Substitutions in a minibinder designed against a DUF4253 domain-containing protein

The target is a DUF4253 domain-containing protein from Gammaproteobacteria, and the sequence used may represent one domain of it. Its site is a largely helical surface with an exposed hydrophobic patch, bordered by loops, short stretches of strand and several acidic side chains.

Target sequence: MNEFDIIKEKKTNGANYDLSSEDIINKLIDWNSKYGVSISHVDHNRFEISFTTLPDNLEALAQDIYSFCPDIIEQGYGCLDEMIEMFEESEQLIPDSIKEQIEGVDLNDDGYGLKVLQNVMSKDKKLVLWWD

Starting binder, 79 residues: KKKKREEKKEKRKTFIKGAFSEVLEKIENDKTFTKEEMKKIINKLIDILAIAGLNSNFIEFVIDILIEFLEQQLKKKKQ

Backbone model:
């Protein structure tokens, strides 16, 4: 009946952030009504999400995603400055995907991870969400 | 709460540097580096991370970046 019942079956949750499986399902229903979403690779604390339609301005959606799933910034796209430093200290070129993700992004800006997220969404319409 | 966040940040830095050093060492020492050897490096990194207590999703994020780096280096070596 509900296309997101797999979340219940897998007991997917973000307990460290006080998110229940029901909270996740409700969020997915809301996003589905606005953008059209599908999910895949569902596990106990992660899943992949694909958006059918995205708004022209991604700032509000990126903030909504960050509020819902802080880890993809805090332990993901907001950590790219550390990884880039590592490549540079070893005199290695950064991977092409990182170059694309940070295009036009000021890595000295405390909120840079949200801008990286917008770049990723504009190219793929697909994300992995997780709560560790 | 803030101390836990900084401690987590230091663990993450240590992991990233260690994983990258393993990858670089393999690339420099092995002229016939293959996809099978890449899988071995990935599995070794996963085992090390399980011992270090880092979360699997952060590990996956870092490993995906390192796999892309490895694939780029393999293309360079094979011409």
């Amino acid at each position: 009946m509900n296309e997101f019942d797999i979340i219940k079956e897998k007991k997917t949750n973000g307990a460290n952030y006080d998110l229940s499986s029901e909270d996740i399902i409700n969020k997915l229903i809301d996003w589905n009504s606005k953008y059209g979403v599908s999910i895949s690779h569902v596990d106990h604390n992660r899943f992949e999400i694909s958006f059918t339609t995205l708004p022209d301005n991604l700032e509000a959606l990126a903030q909504d995603i960050y509020s819902f799933c802080p880890d993809i910034i805090e332990q993901g796209y907001g950590c790219l400055d550390e990884m880039i430093e590592m490549f540079e200290e070893s005199e290695q070129l950064i991977p092409d995907s990182i170059k694309e993700q940070i295009e036009g992004v000021d890595l000295n800006d405390d909120g840079y991870g949200l801008k990286v997220l917008q770049n990723v969404m504009s190219k793929d319409k697909k994300l992995v969400l997780w709560w560790d | 709460k803030k101390k836990k966040r900084e401690e987590k940040k230091e663990k993450r830095k240590t992991f990233i540097k260690g994983a990258f050093s393993e990858v670089l060492e393999k690339i420099e020492n092995d002229k016939t580096f293959t996809k099978e050897e890449m899988k071995k490096i990935i599995n070794k990194l996963i085992d090390i991370l399980a011992i270090a207590g880092l979360n699997s999703n952060f590990i996956e994020f870092v490993i995906d970046i390192l796999i892309e780096f490895l694939e780029q280096q393999l293309k360079k070596k094979k011409q």

The binder lays its first and third helices across the target's L80, M83, M86 and F87, with E74 and Q75 to one side and R46, W130 and D132 near the start of the third helix. All structures and binding effects described here are computed predictions, not measurements. Every substitution is in the binder, and each mutant is compared with the parent, the best design up to that point.

The first mutant combines E60→D and E68→Q. E60 forms a salt bridge with target R46, while E68 lies against target P95 and hydrogen bonds to S97 and the backbone of D96 and S97. Predicted binding is essentially unchanged, and the parent is kept. D60 has no lasting contact, and Q68 keeps P95 and a hydrogen bond to S97 but loses the backbone bonds. Neither the bridge nor those backbone bonds appears essential.

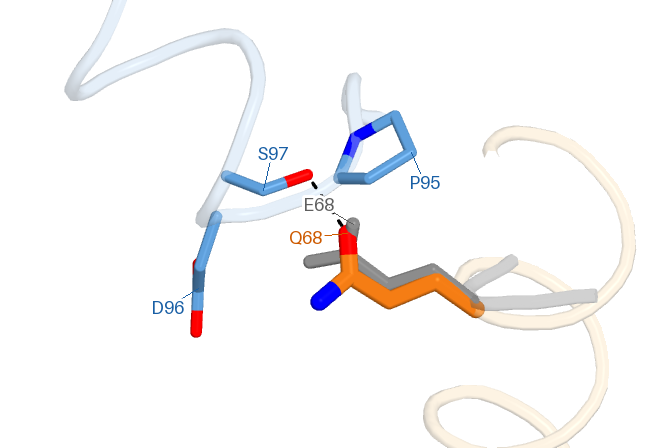
E68→Q beside target P95, D96 and S97, with the old side chain in gray, the new one in orange and target residues in blue. Each close-up shows one of several predicted models, with close polar atoms joined by dashes; the text goes by what most predictions agree on, which may be fewer bonds.

R5→Y replaces an arginine in the first helix that pairs with target E74. The calculation shows no clear preference, so R5 stays. The tyrosine only grazes E74, suggesting that this peripheral ion pair contributes little.

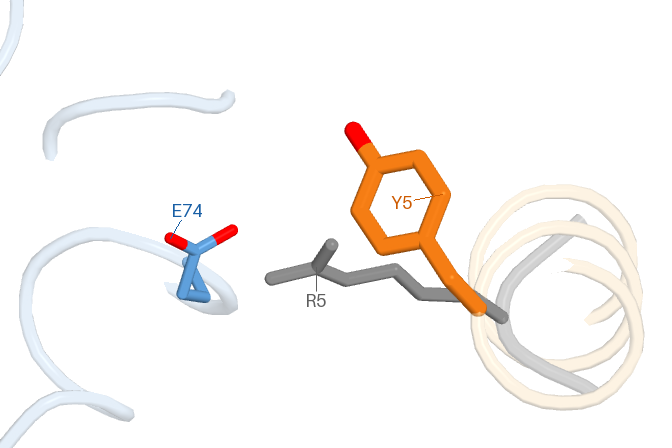
R5→Y beside target E74.

E60→D on its own shortens the acid that reaches target R46. Predicted binding is again about the same, and the parent stands. Aspartate, one methylene shorter, makes no steady contact. The bridge may be worth little because solvent competes for both charges.

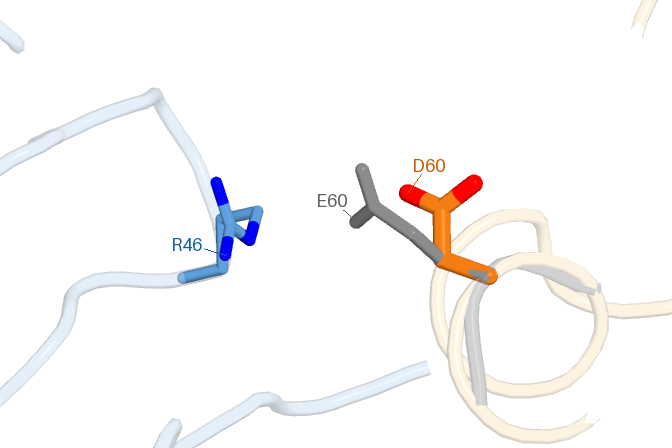
E60→D beside target R46.

I16→N and F61→T alter two hydrophobic residues: I16 rests on target M83, and F61 on G76, Y77, L80 and W130. Predicted binding is far weaker, and the mutant is dropped. No reliable bound arrangement emerges. Polar side chains probably cover this nonpolar surface poorly, although the two effects cannot be separated.

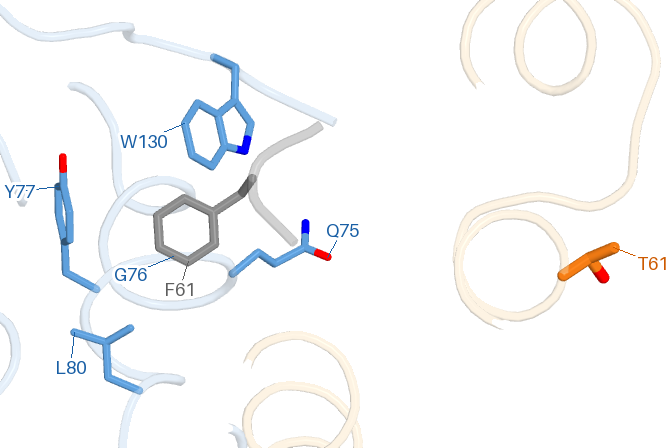
F61→T, overlaid on the parent's pose, with target Q75, G76, Y77, L80 and W130.

K17→I is paired with S56→E. K17 only brushes target M86, and S56 has no regular partner. The pair is predicted to boost binding greatly, and this mutant becomes the parent. I17 packs against M86, as binder L24 now does, and binder F20 gains target M83. E56 merely skims target H44 and N45. A hydrophobic partner for the methionine is the likelier explanation, but a contribution from E56 is not excluded.

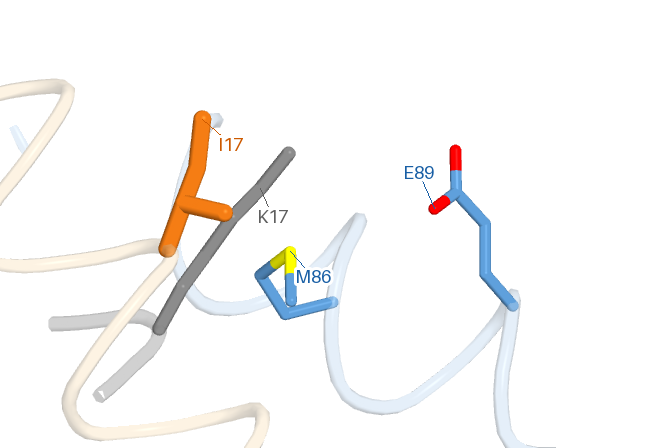
K17→I beside target M86 and E89.

R12→A trims a long, charged side chain that in this parent lies against target Q75. Predicted binding is improved, and A12 is carried forward. Alanine still touches Q75. Binder R5 now packs against target P70 and E74, and binder K8 exchanges a salt bridge with target D132 for a hydrogen bond to Y17. The smaller residue may let this end of the helix settle against the target.

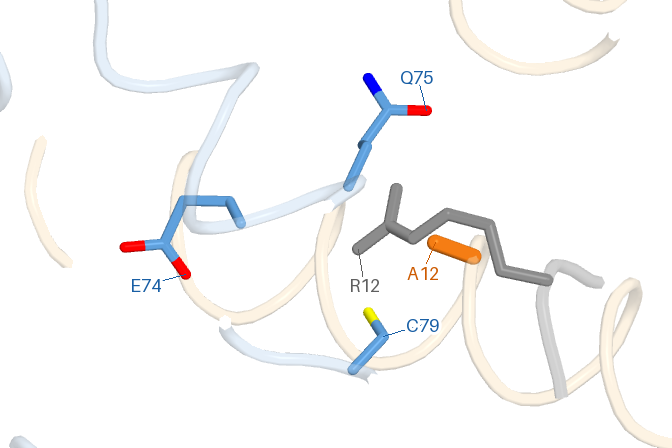
R12→A beside target E74, Q75 and C79.

F20→L and F58→A remove two aromatic rings, the first lying on target M83, M86 and F87 and the second on Q75 and W130. The mutant is strongly disfavored by the calculation and is discarded. The binder shifts position, leaving L20 without a stable contact, although A58 still meets Q75 and W130. The rings plausibly hold the helices in register, but this pair does not show which matters more.

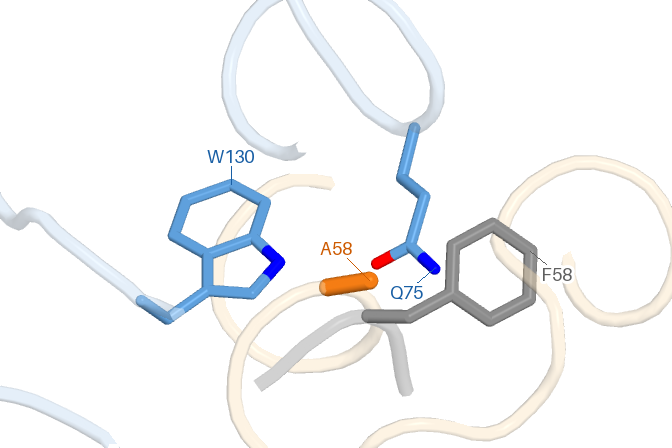
F58→A beside target Q75 and W130.

A12→R is combined with V62→I. A12 sits against target Q75, and V62 scarcely reaches M83. Predicted binding is much weaker, so neither is retained. I62 does pack against M83, but R12 makes only glancing contact with E74 and Q75, and the contacts that R5 and K8 gained with A12 disappear. The arginine is a reasonable suspect, though I62 may share responsibility.

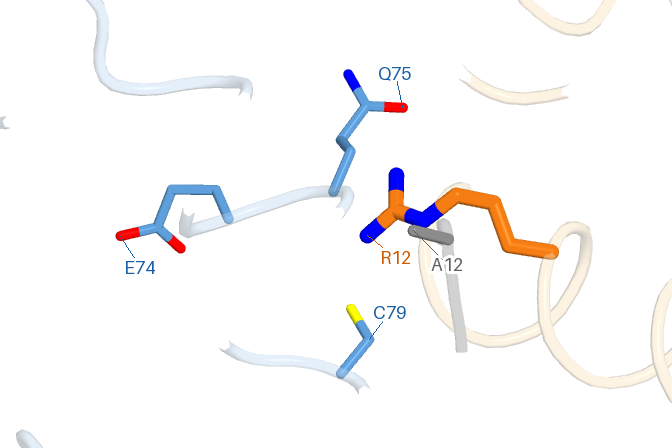
A12→R beside target E74, Q75 and C79.

N57→D turns an amide into an acid of almost the same shape. N57 hydrogen bonds to target N45 and R46 and lies against R46 and W130. The substitution is predicted to diminish binding sharply and is rejected. The complex cannot be modelled with confidence. Despite the nearby arginine, a charge may be costly here: aspartate cannot donate a side-chain hydrogen bond, and it would sit near target D132.

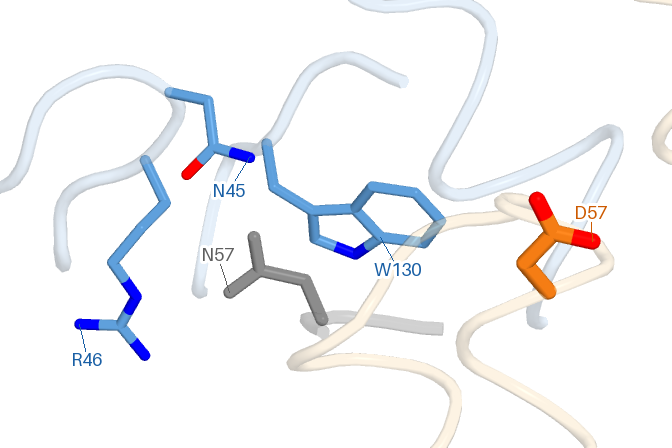
N57→D, overlaid on the parent's pose, with target N45, R46 and W130.

K11→N accompanies Q72→M. K11 has no steady partner, and Q72 hovers at the edge of target residues L93 to D96. This mutant is predicted to bind more tightly and becomes the parent. M72 packs against L93 and P95, whereas N11 makes no lasting contact. The flexible, nonpolar methionine probably suits this hydrophobic stretch of loop, although the gain belongs to the pair.

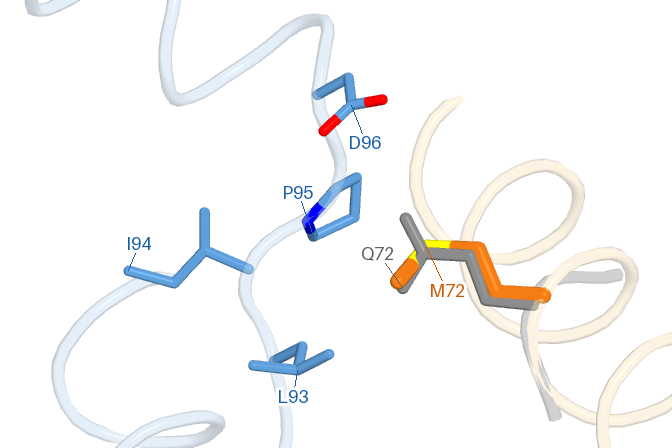
Q72→M beside target L93, I94, P95 and D96.

I17→F and I65→S enlarge one isoleucine and make the other small and polar. I17 touches target E82 and M86, and I65 touches M83, F87 and I98. Predicted binding is greatly reduced, and the parent is kept. No dependable placement of the binder is found. Serine would leave a gap over the hydrophobic patch and phenylalanine might crowd M86, so either could be responsible.

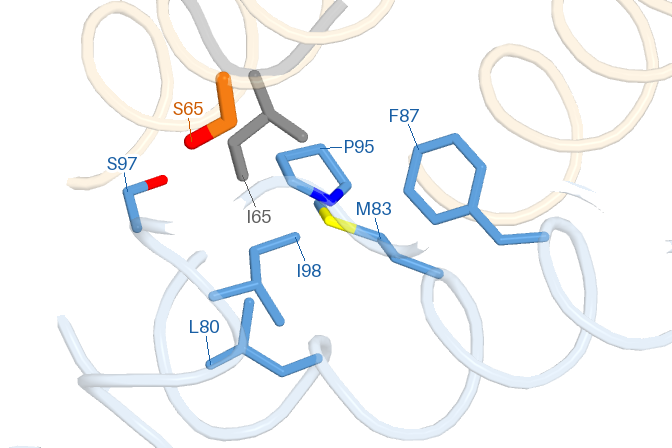
I65→S, overlaid on the parent's pose, with target L80, M83, F87, P95, S97 and I98.

I16→S and F20→L change neighboring turns of the first helix, where I16 covers target C79 and M83, and F20 covers M83, M86 and F87. The calculation strongly disfavors the pair, which is set aside. Neither new residue holds a contact, and the binder moves so that its K44 and I48 meet target M86. The first helix seems to have lost its hydrophobic anchorage.

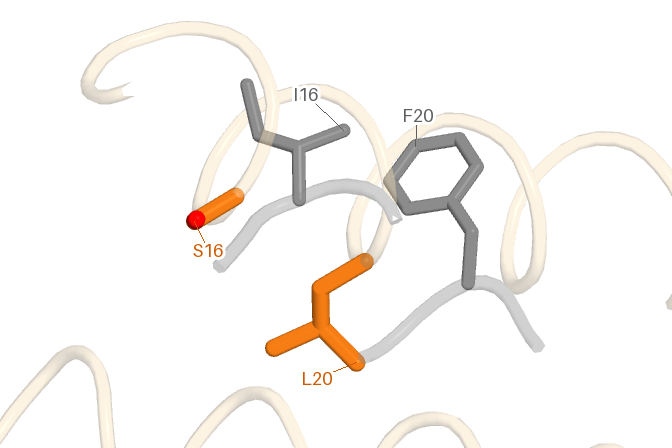
F20→L and I16→S, with the parent laid onto the mutant's pose and no target residue close enough to be drawn.

I17→Y is made together with N55→S. I17 contacts target E82 and M86, while N55, in the loop before the third helix, lies against W130 and D132 and hydrogen bonds to the backbone of W131. The mutant is predicted to bind far more weakly and is not kept. Y17 retains only M86, and S55 only D132. Serine may be too short for the backbone bond, and the ring may fit poorly, but their shares are unresolved.

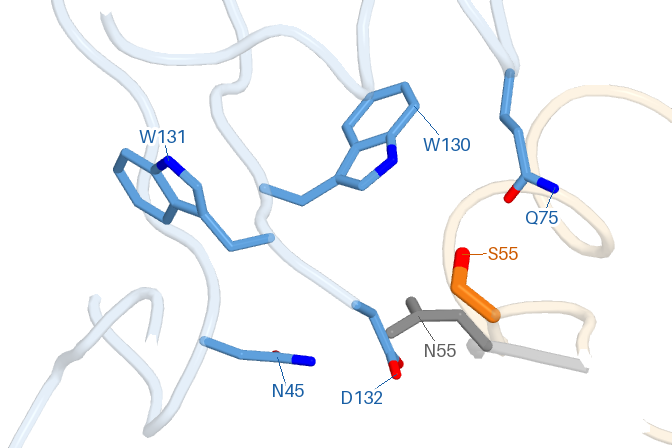
N55→S beside target N45, Q75, W130, W131 and D132.

F58→A alone removes the ring that lies against target Q75 and W130. Predicted binding falls steeply, so F58 stays. The model no longer settles on a convincing complex, presumably because a methyl group cannot fill the space of the ring. This substitution could therefore account for the earlier loss with F20→L and F58→A.

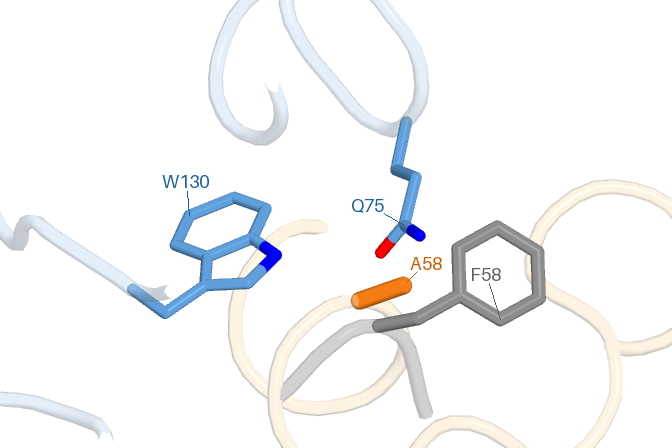
F58→A beside target Q75 and W130.

F69→Y adds a hydroxyl to a ring that rests on target F87 and Q92. Predicted binding is much weaker, and the change is rejected. Y69 keeps both contacts, adds P95, and hydrogen bonds to Q92 and the backbone of L93. However, the binder shifts, and its R5 and K8 lose their previous contacts with target P70, E74 and Y17. Accommodating the hydroxyl may cost more across the interface than the new bonds return.

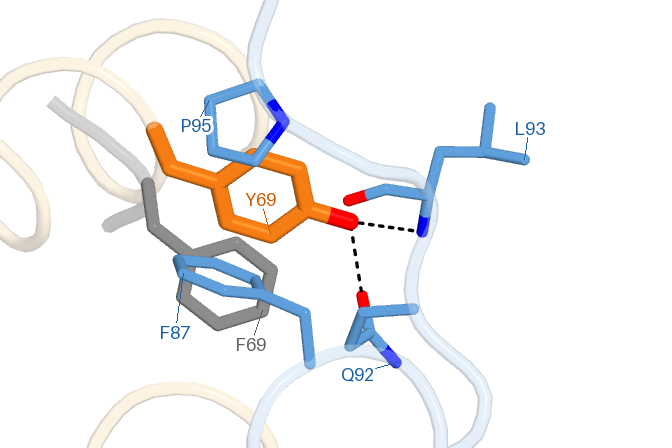
F69→Y beside target F87, Q92, L93 and P95.

A12→R is now made singly, replacing the methyl group that touches target Q75. It is predicted to diminish binding markedly, and alanine is retained. R12 also lies against Q75, but R5 again loses its packing on target P70 and E74, and K8 its bond to Y17. This supports the inference that bulk at position 12 disturbs the seating of the helix.

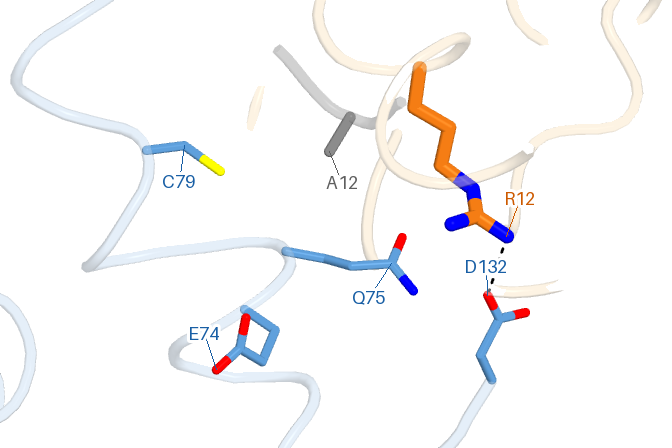
A12→R beside target E74, Q75, C79 and D132.

R5→K is combined with A12→R. In the parent, R5 lies along target P70 and E74, and A12 against Q75. The mutant is heavily disfavored by the calculation and is dropped. R12 meets Q75, K5 finds no steady partner, and binder K8 loses target Y17 and D71. Since A12→R suffices for a large predicted loss, little can be concluded about the lysine.

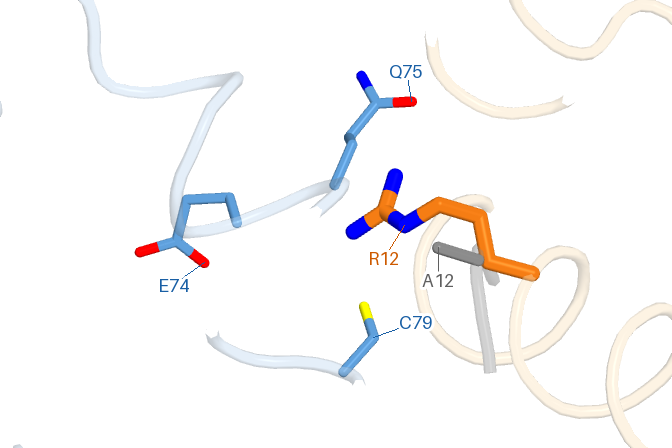
A12→R beside target E74, Q75 and C79.

E60→R and M72→Q alter the salt bridge to target R46 and the packing against target L93 and P95, respectively. Predicted binding is far weaker, and the parent remains. The binder shifts, R60 lies close to R46, and Q72 has no stable contact. Charge repulsion and lost hydrophobic packing could both contribute.

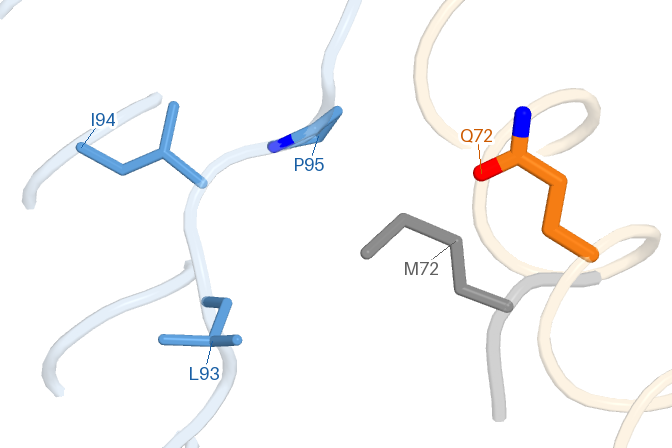
M72→Q beside target L93, I94 and P95.

E60→R by itself reverses the charge facing target R46. It is predicted to diminish binding greatly and is not adopted. The two arginines lie close together, and binder K8 and K13 lose contacts. Because aspartate gave up the salt bridge without evident cost, repulsion is a more likely cause than the missing bridge.

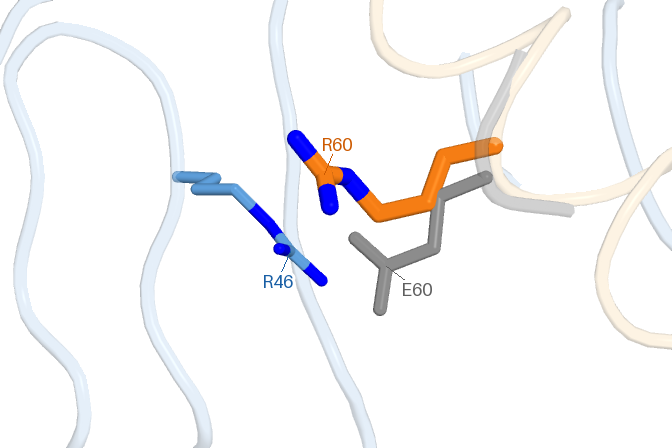
E60→R beside target R46.

The best design carries K11→N, R12→A, K17→I, S56→E and Q72→M. Its interface is modelled with confidence, and its predicted binding is much stronger than that of the starting binder.

Final binder: KKKKREEKKENAKTFIIGAFSEVLEKIENDKTFTKEEMKKIINKLIDILAIAGLNENFIEFVIDILIEFLEMQLKKKKQ

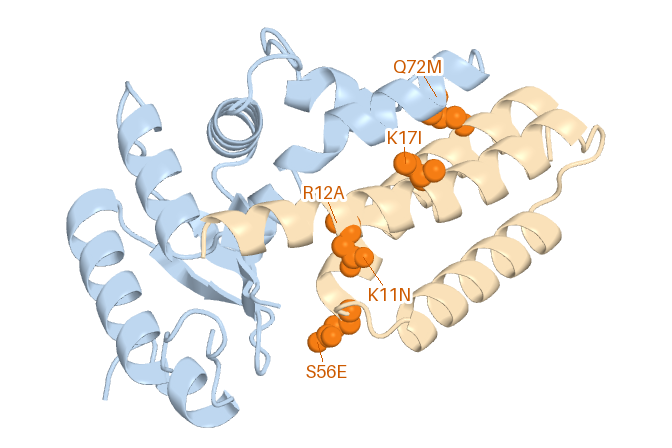
The final complex, with the target in pale blue, the binder in pale orange and side chains that differ from the start as orange spheres.

The predictions favor a continuous hydrophobic face over target L80, M83, M86 and F87, supplied by binder I16, I17, F20, F61, I65 and F69. The first five were changed only in pairs, so their individual requirements are less certain, but every mutant that made one smaller, or put a ring in place of I17, fared much worse. Methionine at 72 appears to extend this face to target L93 and P95.

Single substitutions give the firmest guidance. The calculations favor a small residue at 12 against target Q75, a neutral amide at 57 beside N45 and R46, a large ring at 58 against W130, and phenylalanine over tyrosine at 69. Either acid is tolerated at 60, and the starting salt bridge from position 5 appears dispensable. They argue against arginine at 12, a negative charge at 57, a positive charge facing target R46, and extra hydrogen bonds that come at the price of displacing the binder.